# Mutating a minibinder against an actinomycete SRPBCC family protein

The site on this SRPBCC family protein from Actinomycetes posed a mixed chemical problem: methionines and other nonpolar side chains lay beside aspartates, arginines and a glycine-rich loop. A partner had to cover greasy surface while accommodating charges and exposed backbone.

Target sequence: MFLPRPLIRLAVGAAAGYLLAVRPWHLRWGATDSEVHEDLPGDDIVPLPQLQATRAVTVNAPPAAVWPWVVWLTGHPRPGARPGTAGPTPPDPAQPPRDLKAGDVMDGGGYVVERVEAPYSLVLADRGADATTSCSVVLRDTGGGTRLILRTRTRGEPTVRGAAHVAMMDVGDFVAMRRQLLTIKARAESAG

Starting 63-residue binder: MFKMHRLMKKLSNALQRALDSGDPEDIREFQRVFGRVMRVHFILLNEDDATVGEVVDAIEAED

This is the structural model for those sequences.
């Protein structure tokens, strides 16, 4: 099926309009201007990103209480897991969280743990054939709670097709990242 | 979200394959993966209780 040239131009214009109007909002969802511009652990993994997203929430719990839920997200969800659980075992205050270490491979997505500084930072990287993506999870103590910051940096091929791949990955991942930040917030605040 | 990242990689790969070949079979595969991605997003935007991993697993298990 052949599309008329005016419809192709309209589709390109709509995509450009979406990227210009919507993209800045979802790339910085919940983050302050200072957080977006701040250097974070793991930024060196992708020093020249084609795309950076910095997203954050305030959690009304200290970093030590938030961290087990961050670790829980690295667990391996099992088929048939009961509703309300995302990994093999939710955090239990009577049992310490699983220790993460460099080299640990995450379930799905190709992410590998690069650095861990409990309870303040977790850095992961997906060094795939098509792109390298870093994922930094940073917990900042605010005295009364935690700023939970999630940053991704991605670099693919230096082409229009590579840029489209990188943009598609980030737009598609946004809903999942927002959901995970809100889940950690809800769980940590309820447990506390 | 790690499983969502994998699903998005599948979508991007399927798109690139369809663009490179133009083969109707590759286009259908892209459409299939795109449909799965859209259903996952719809569920995640409309339900607060399910985890990302549970939703992705359920959608990928469908025939």
């Amino acid at each position: 099926m052949f599309l008329p040239r005016p419809l192709i131009r309209l589709a390109v214009g709509a995509a450009a309009g979406y990227l210009l109007a919507v993209r800045p909002w979802h790339l910085r969802w919940g983050a302050t201007d200072s957080e977006v511009h701040e250097d974070l652990p793991g930024d060196d993994i992708v020093p020249l990103p084609q795309l950076q997203a910095t997203r954050a929430v305030t959690v009304n719990a200290p970093p030590a209480a938030v961290w087990p839920w961050v670790v829980w997200l690295t667990g391996h969800p099992r088929p048939g897991a009961r509703p309300g659980t995302a990994g093999p075992t939710p955090p239990d205050p009577a049992q310490p969280p699983r220790d993460l270490k460099a080299g640990d491979v995450m379930d799905g997505g190709g992410y590998v743990v690069e650095r861990v500084e409990a309870p303040y930072s977790l850095v992961l990287a997906d060094r795939g054939a098509d792109a390298t993506t870093s994922c930094s999870v940073v917990l900042r103590d605010t005295g009364g709670g935690t700023r939970l910051i999630l940053r991704t940096r991605t670099r693919g091929e230096p082409t229009v097709r590579g840029a489209a791949h990188v943009a598609m990955m980030d737009v598609g991942d946004f809903v999942a990242m927002r959901r995970q930040l809100l889940t950690i917030k809800a769980r940590a605040e309820s447990a506390g | 979200m790690f499983k969502m990242h994998r699903l998005m990689k599948k979508l991007s790969n399927a798109l690139q394959r369809a663009l490179d070949s133009g083969d109707p079979e590759d286009i259908r595969e892209f459409q299939r993966v795109f449909g799965r991605v859209m259903r996952v997003h719809f569920i995640l935007l409309n339900e607060d209780d399910a985890t990302v991993g549970e939703v992705v697993d359920a959608i990928e298990a469908e025939d």

All structures and outcomes here reflect a prediction model's reading of the interface, not laboratory measurement. Each step mutated the reference, meaning the best design so far, and was compared with it. Positions up to 63 belong to the binder, and all higher numbers cited belong to the target.

## Step 1. H41Q

H41, in helix 2, hydrogen-bonded to the target's G172 backbone and packed against G172 and V175. The predicted effect of H41Q on binding was neutral, and the reference stood. Glutamine kept the hydrogen bond and the V175 contact, suggesting that an amide could substitute for the imidazole.

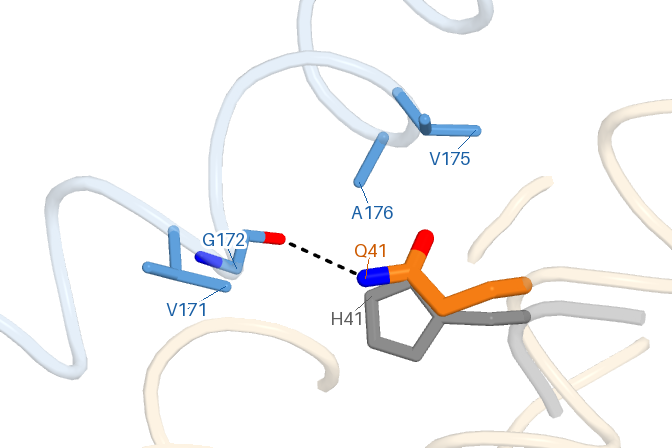
H41Q near target G172 and V175, with the old side chain gray, the new one orange and target residues blue. Throughout, dashed lines are the polar contacts of just the one model drawn; the discussion ignores those that don't recur across predictions.

## Step 2. K3R, L15Y, V52M

In helix 1, K3 formed a salt bridge with target D107 and L15 touched M168; V52, in helix 3, rested on A176, R179 and Q180. Together the mutations weakened the predicted interaction and were discarded. The variant could not be placed reliably on the target. Added bulk may have crowded the interface, but no single mutation could be blamed.

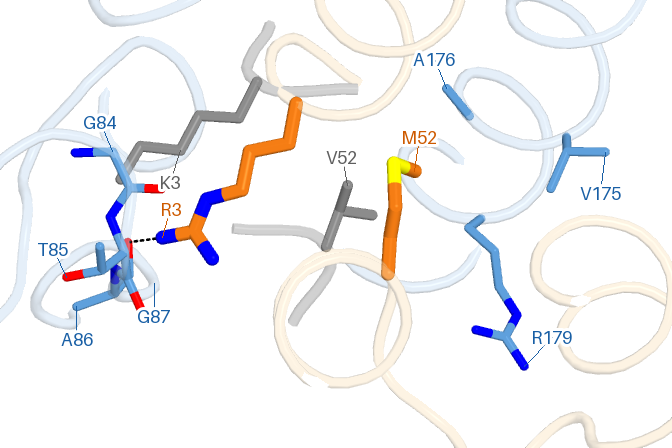
K3R and V52M, with target G84 to G87, A176 and R179.

## Step 3. V52P

V52 began helix 3, against target A176, R179 and Q180. With V52P, predicted binding rose sharply, and this became the reference. Proline kept the same partners, while binder M1 gained a backbone hydrogen bond to Q180 and A50 lost one to R179. Proline suits the first turn of a helix and may have stiffened this junction.

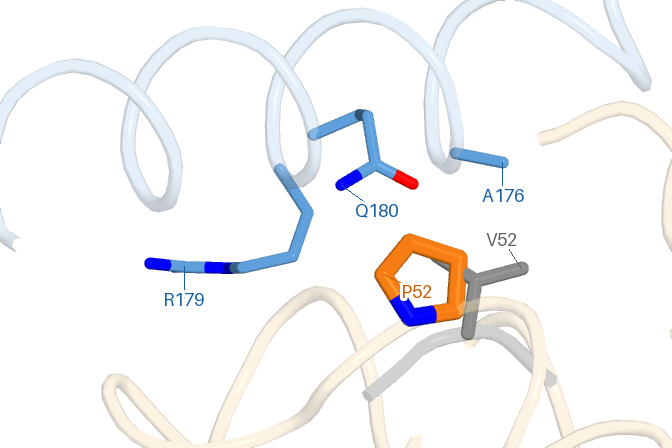
V52P beside target A176, R179 and Q180.

## Step 4. S12Q, L15D, H41N

S12 hydrogen-bonded to target H165, L15 lay on M168, and H41 engaged G172 and V175. The combination was strongly unfavorable for predicted binding and was dropped. No dependable binding geometry emerged. Aspartate against methionine was a plausible liability, as was an asparagine too short to reach G172, though neither was tested alone.

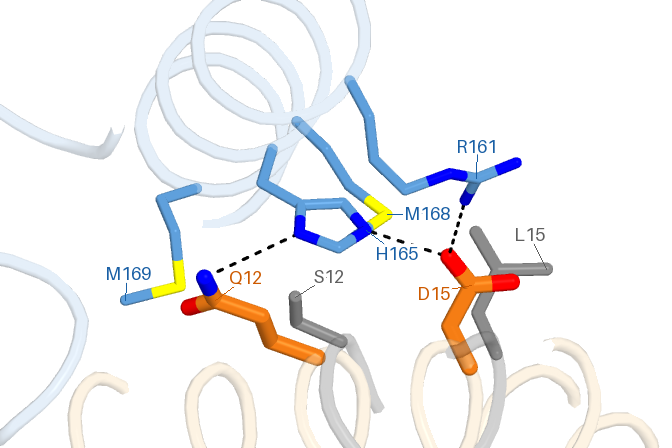
S12Q and L15D near target R161, H165, M168 and M169.

## Step 5. F2L, M4F, D49N

F2 sat among target L73, T74, M106, Y111 and L124, and M4 touched A176. D49, in the loop before helix 3, had no persistent partner. These mutations strengthened the predicted interaction, and all were carried forward.

L2 retained most of that pocket and added G108, F4 stayed on A176, and N49 hydrogen-bonded to R187 through backbone and side chain. Binder M1 gained a backbone hydrogen bond with T74 and packing on C135. Better seating of the N-terminus or the new loop anchor could have been responsible.

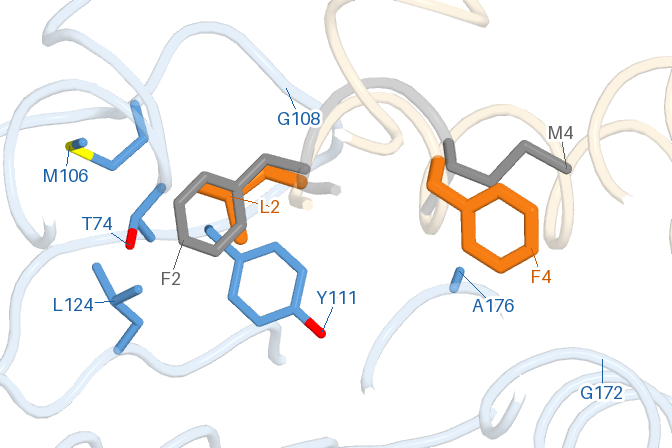
F2L and M4F with target T74, M106, Y111, L124 and A176.

## Step 6. E62A

E62, near the end of helix 3, made no lasting contact with the target. With E62A, predicted binding fell steeply, so glutamate was retained. Alanine likewise had no steady partner. Distant contacts shifted, with binder L2 leaving L124 and H5 trading its Y111 hydrogen bond for one to D126, but the contacts did not explain why position 62 mattered.

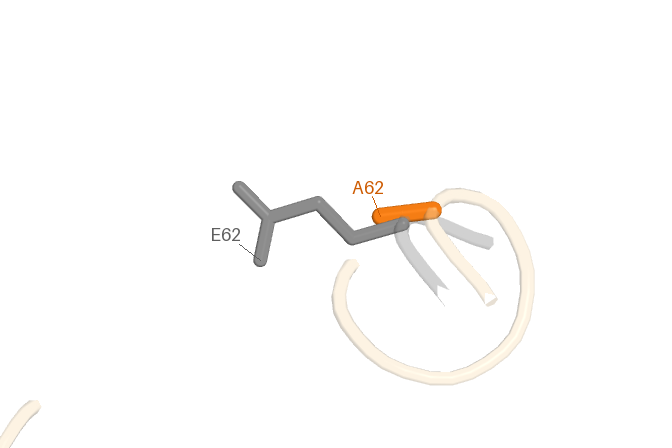
E62A, with no target residue near enough to draw.

## Step 7. A50V

The loop residue A50 hydrogen-bonded through its backbone to target T183. A50V was favorable for predicted binding and entered the reference. Valine preserved that bond and packed against R179, while binder D48 gained a salt bridge to the same arginine. The branched side chain probably supported the arginine's aliphatic stem, positioning its charged tip.

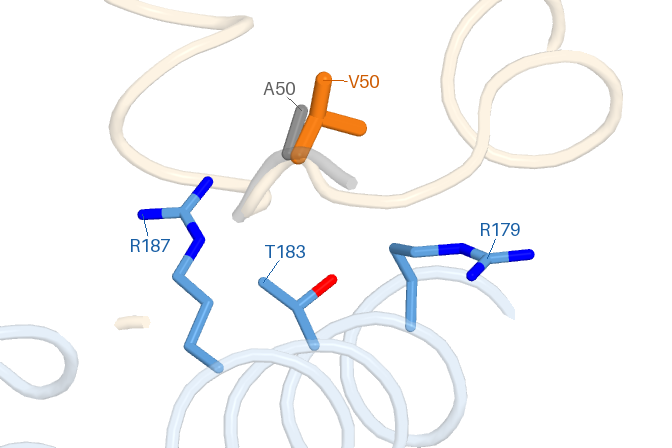
A50V beside target R179, T183 and R187.

## Step 8. N13T, L44Y, D48S

N13 only grazed target D130 and R161, L44 in helix 2 packed on A176 and R179, and D48 paired with R179. The set greatly weakened the predicted interaction and was not kept. The modelled placement became uncertain. Serine could not supply the salt bridge and tyrosine may have fitted poorly, so R179 possibly lost both partners at once.

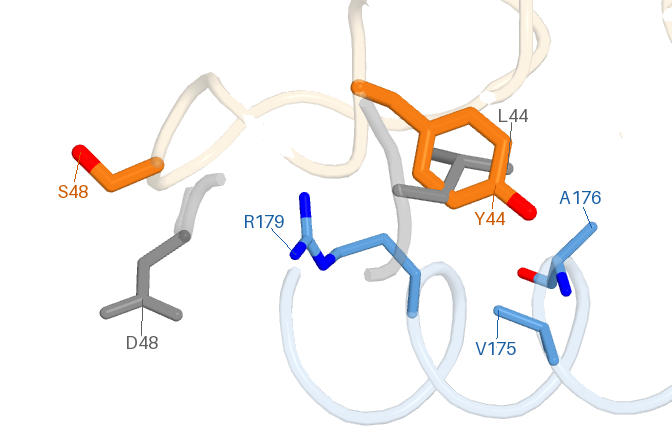
L44Y and D48S near target V175, A176 and R179.

## Step 9. F4L, K9E, L45Y

F4 touched target A176 and L45 touched V175, while K9 bridged to D126 and hydrogen-bonded to the G109 backbone. Predicted binding dropped heavily with these mutations, leaving the reference unchanged. No trustworthy complex was obtained. Reversing the charge facing D126 was a likely cause, although the other mutations could have contributed.

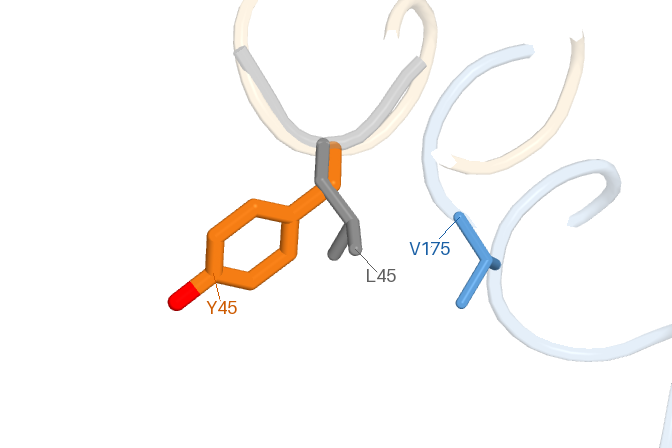
L45Y, overlaid on the reference pose, beside target V175.

## Step 10. L2F, R6E, H41Q

L2 occupied the pocket formed by target T74, M106, Y111 and L124, R6 lay against G109, and H41 engaged G172 and V175. The predicted effect was strongly unfavorable, and the variant was set aside.

Residues 1 and 2 lost their backbone hydrogen bonds with T74, E6 approached the like-charged D126, and Q41 kept only its hydrogen bond. Since H41Q had been neutral in the starting design, suspicion fell on a displaced N-terminus or on charge repulsion.

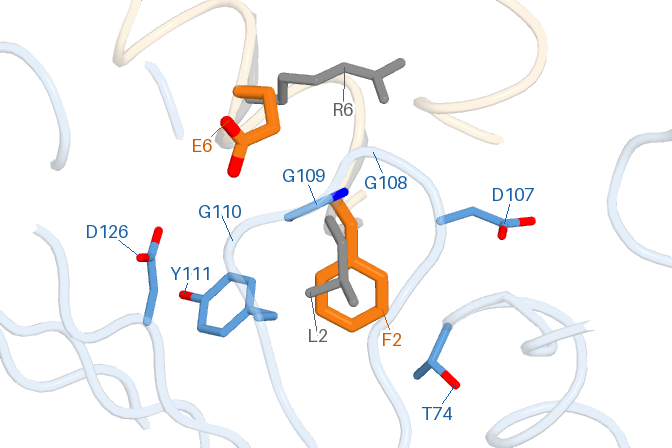
L2F and R6E with target T74, G108, G109, Y111 and D126.

## Step 11. M1Q, K9Q, L44R

M1 nestled among target T74, C135, L150, M177 and Q180; K9 paired with D126, and L44 packed on A176 and R179. These mutations severely weakened the predicted interaction and were rejected. The binder found no convincing position. Each was a possible cause: an amide in a largely nonpolar pocket, a lost salt bridge, or a positive charge beside R179.

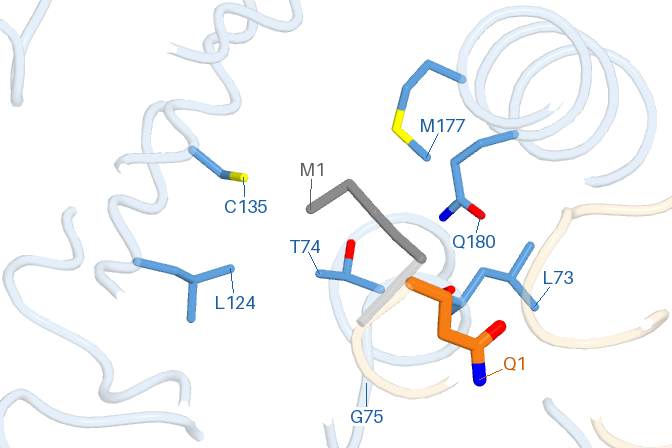
M1Q, overlaid on the reference pose, among target T74, C135, M177 and Q180.

## Step 12. D48Y

The loop residue D48 formed a salt bridge with target R179. With D48Y, predicted binding went down, so aspartate stayed. Tyrosine scarcely reached the arginine, and binder M1 lost its packing on T74. This isolated change suggested that the charge pair was useful and that an aromatic ring could not replace it.

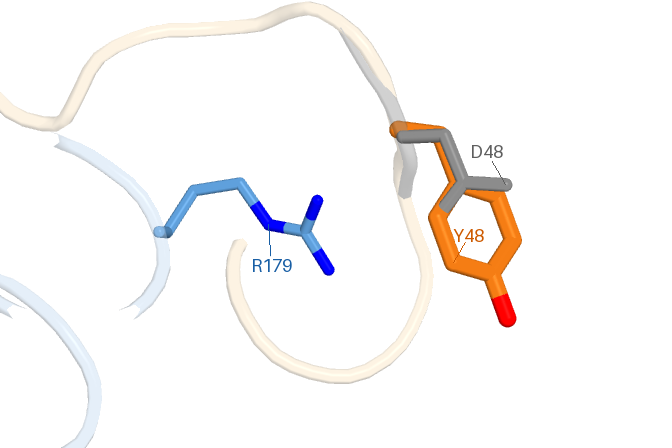
D48Y beside target R179.

## Step 13. H5D, D48Q, V50Q

H5 hydrogen-bonded to target Y111 and D173 and packed on M169, while D48 and V50 both engaged R179. The combination was highly unfavorable for predicted binding and was not adopted. Its position on the target was unresolved. D5 would probably repel D173, and the glutamines removed both the charge and the branched packing at R179; their separate costs remained unknown.

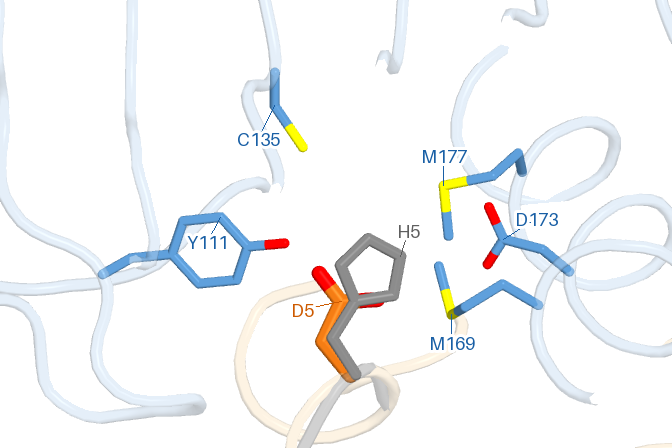
H5D, overlaid on the reference pose, near target Y111, M169 and D173.

## Step 14. R6E

R6, in helix 1, lay against target G109. R6E left the predicted interaction essentially unchanged, and the reference stood. Glutamate packed on G108 and G109 and hydrogen-bonded to the G109 backbone, so this position apparently tolerated either charge. That made L2F the likelier culprit in step 10, although the mutations there may have been harmful only in combination.

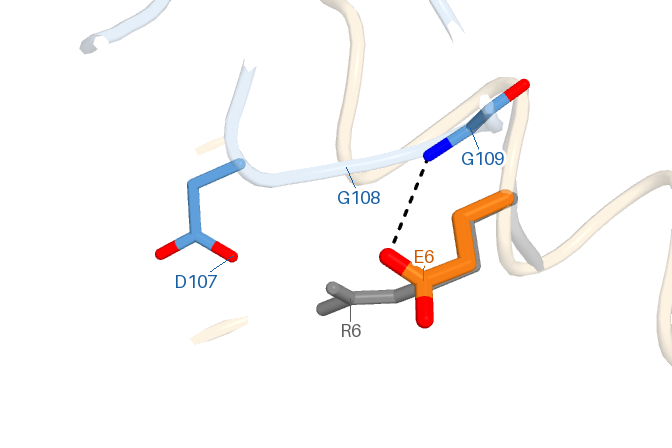
R6E beside target D107, G108 and G109.

## Step 15. P52L

P52 packed against target A176 and Q180 at the start of helix 3. With P52L, predicted binding declined, and proline was kept. Leucine touched only A176, binder N49 lost its hydrogen bonds to R187, and M1 lost its backbone bond to Q180. As in step 3, proline appeared to hold the junction better than an open-chain hydrophobic residue.

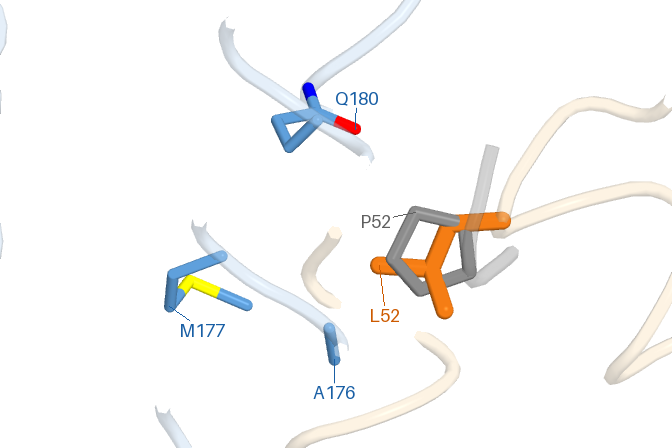
P52L near target A176, M177 and Q180.

## What the predictions favored at this site

The best design came from step 7 and carried F2L, M4F, D49N, A50V and V52P. Its interface was modelled with confidence, and its predicted binding far exceeded that of the starting design.

Final sequence: MLKFHRLMKKLSNALQRALDSGDPEDIREFQRVFGRVMRVHFILLNEDNVTPGEVVDAIEAED

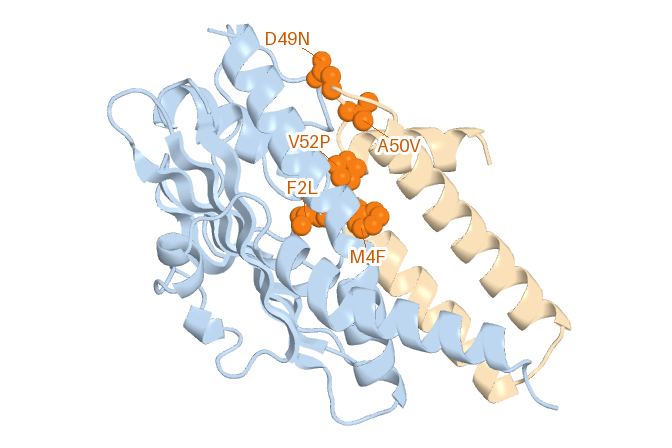
The final complex, with the target pale blue, the binder pale orange and side chains differing from the start as orange spheres.

At the N-terminus, the predictions favored nonpolar M1 and L2 in the target's pockets, with their backbones bonded to T74. Along helix 1, H5 supplied hydrogen bonds to Y111 and D173, and K9 a positive charge for D126. Nonpolar F4, M8, L11, L15, L44 and L45 covered the target helix from M168 to R179. These preferences rested on contacts and grouped mutations.

Single mutations gave firmer support for an acidic residue at 48 and valine at 50, both engaging R179, and for proline at 52. Neighboring N49 added hydrogen bonds to R187. Position 6 accepted either charge, and position 41 accepted histidine or glutamine as a donor to G172.

The predictions argued against tyrosine at 48, leucine at 52 and, for unexplained reasons, alanine at 62. More tentatively, they disfavored acids at 5 and 9, polar or bulky replacements at 15 and 44, glutamine at 1 and phenylalanine at 2.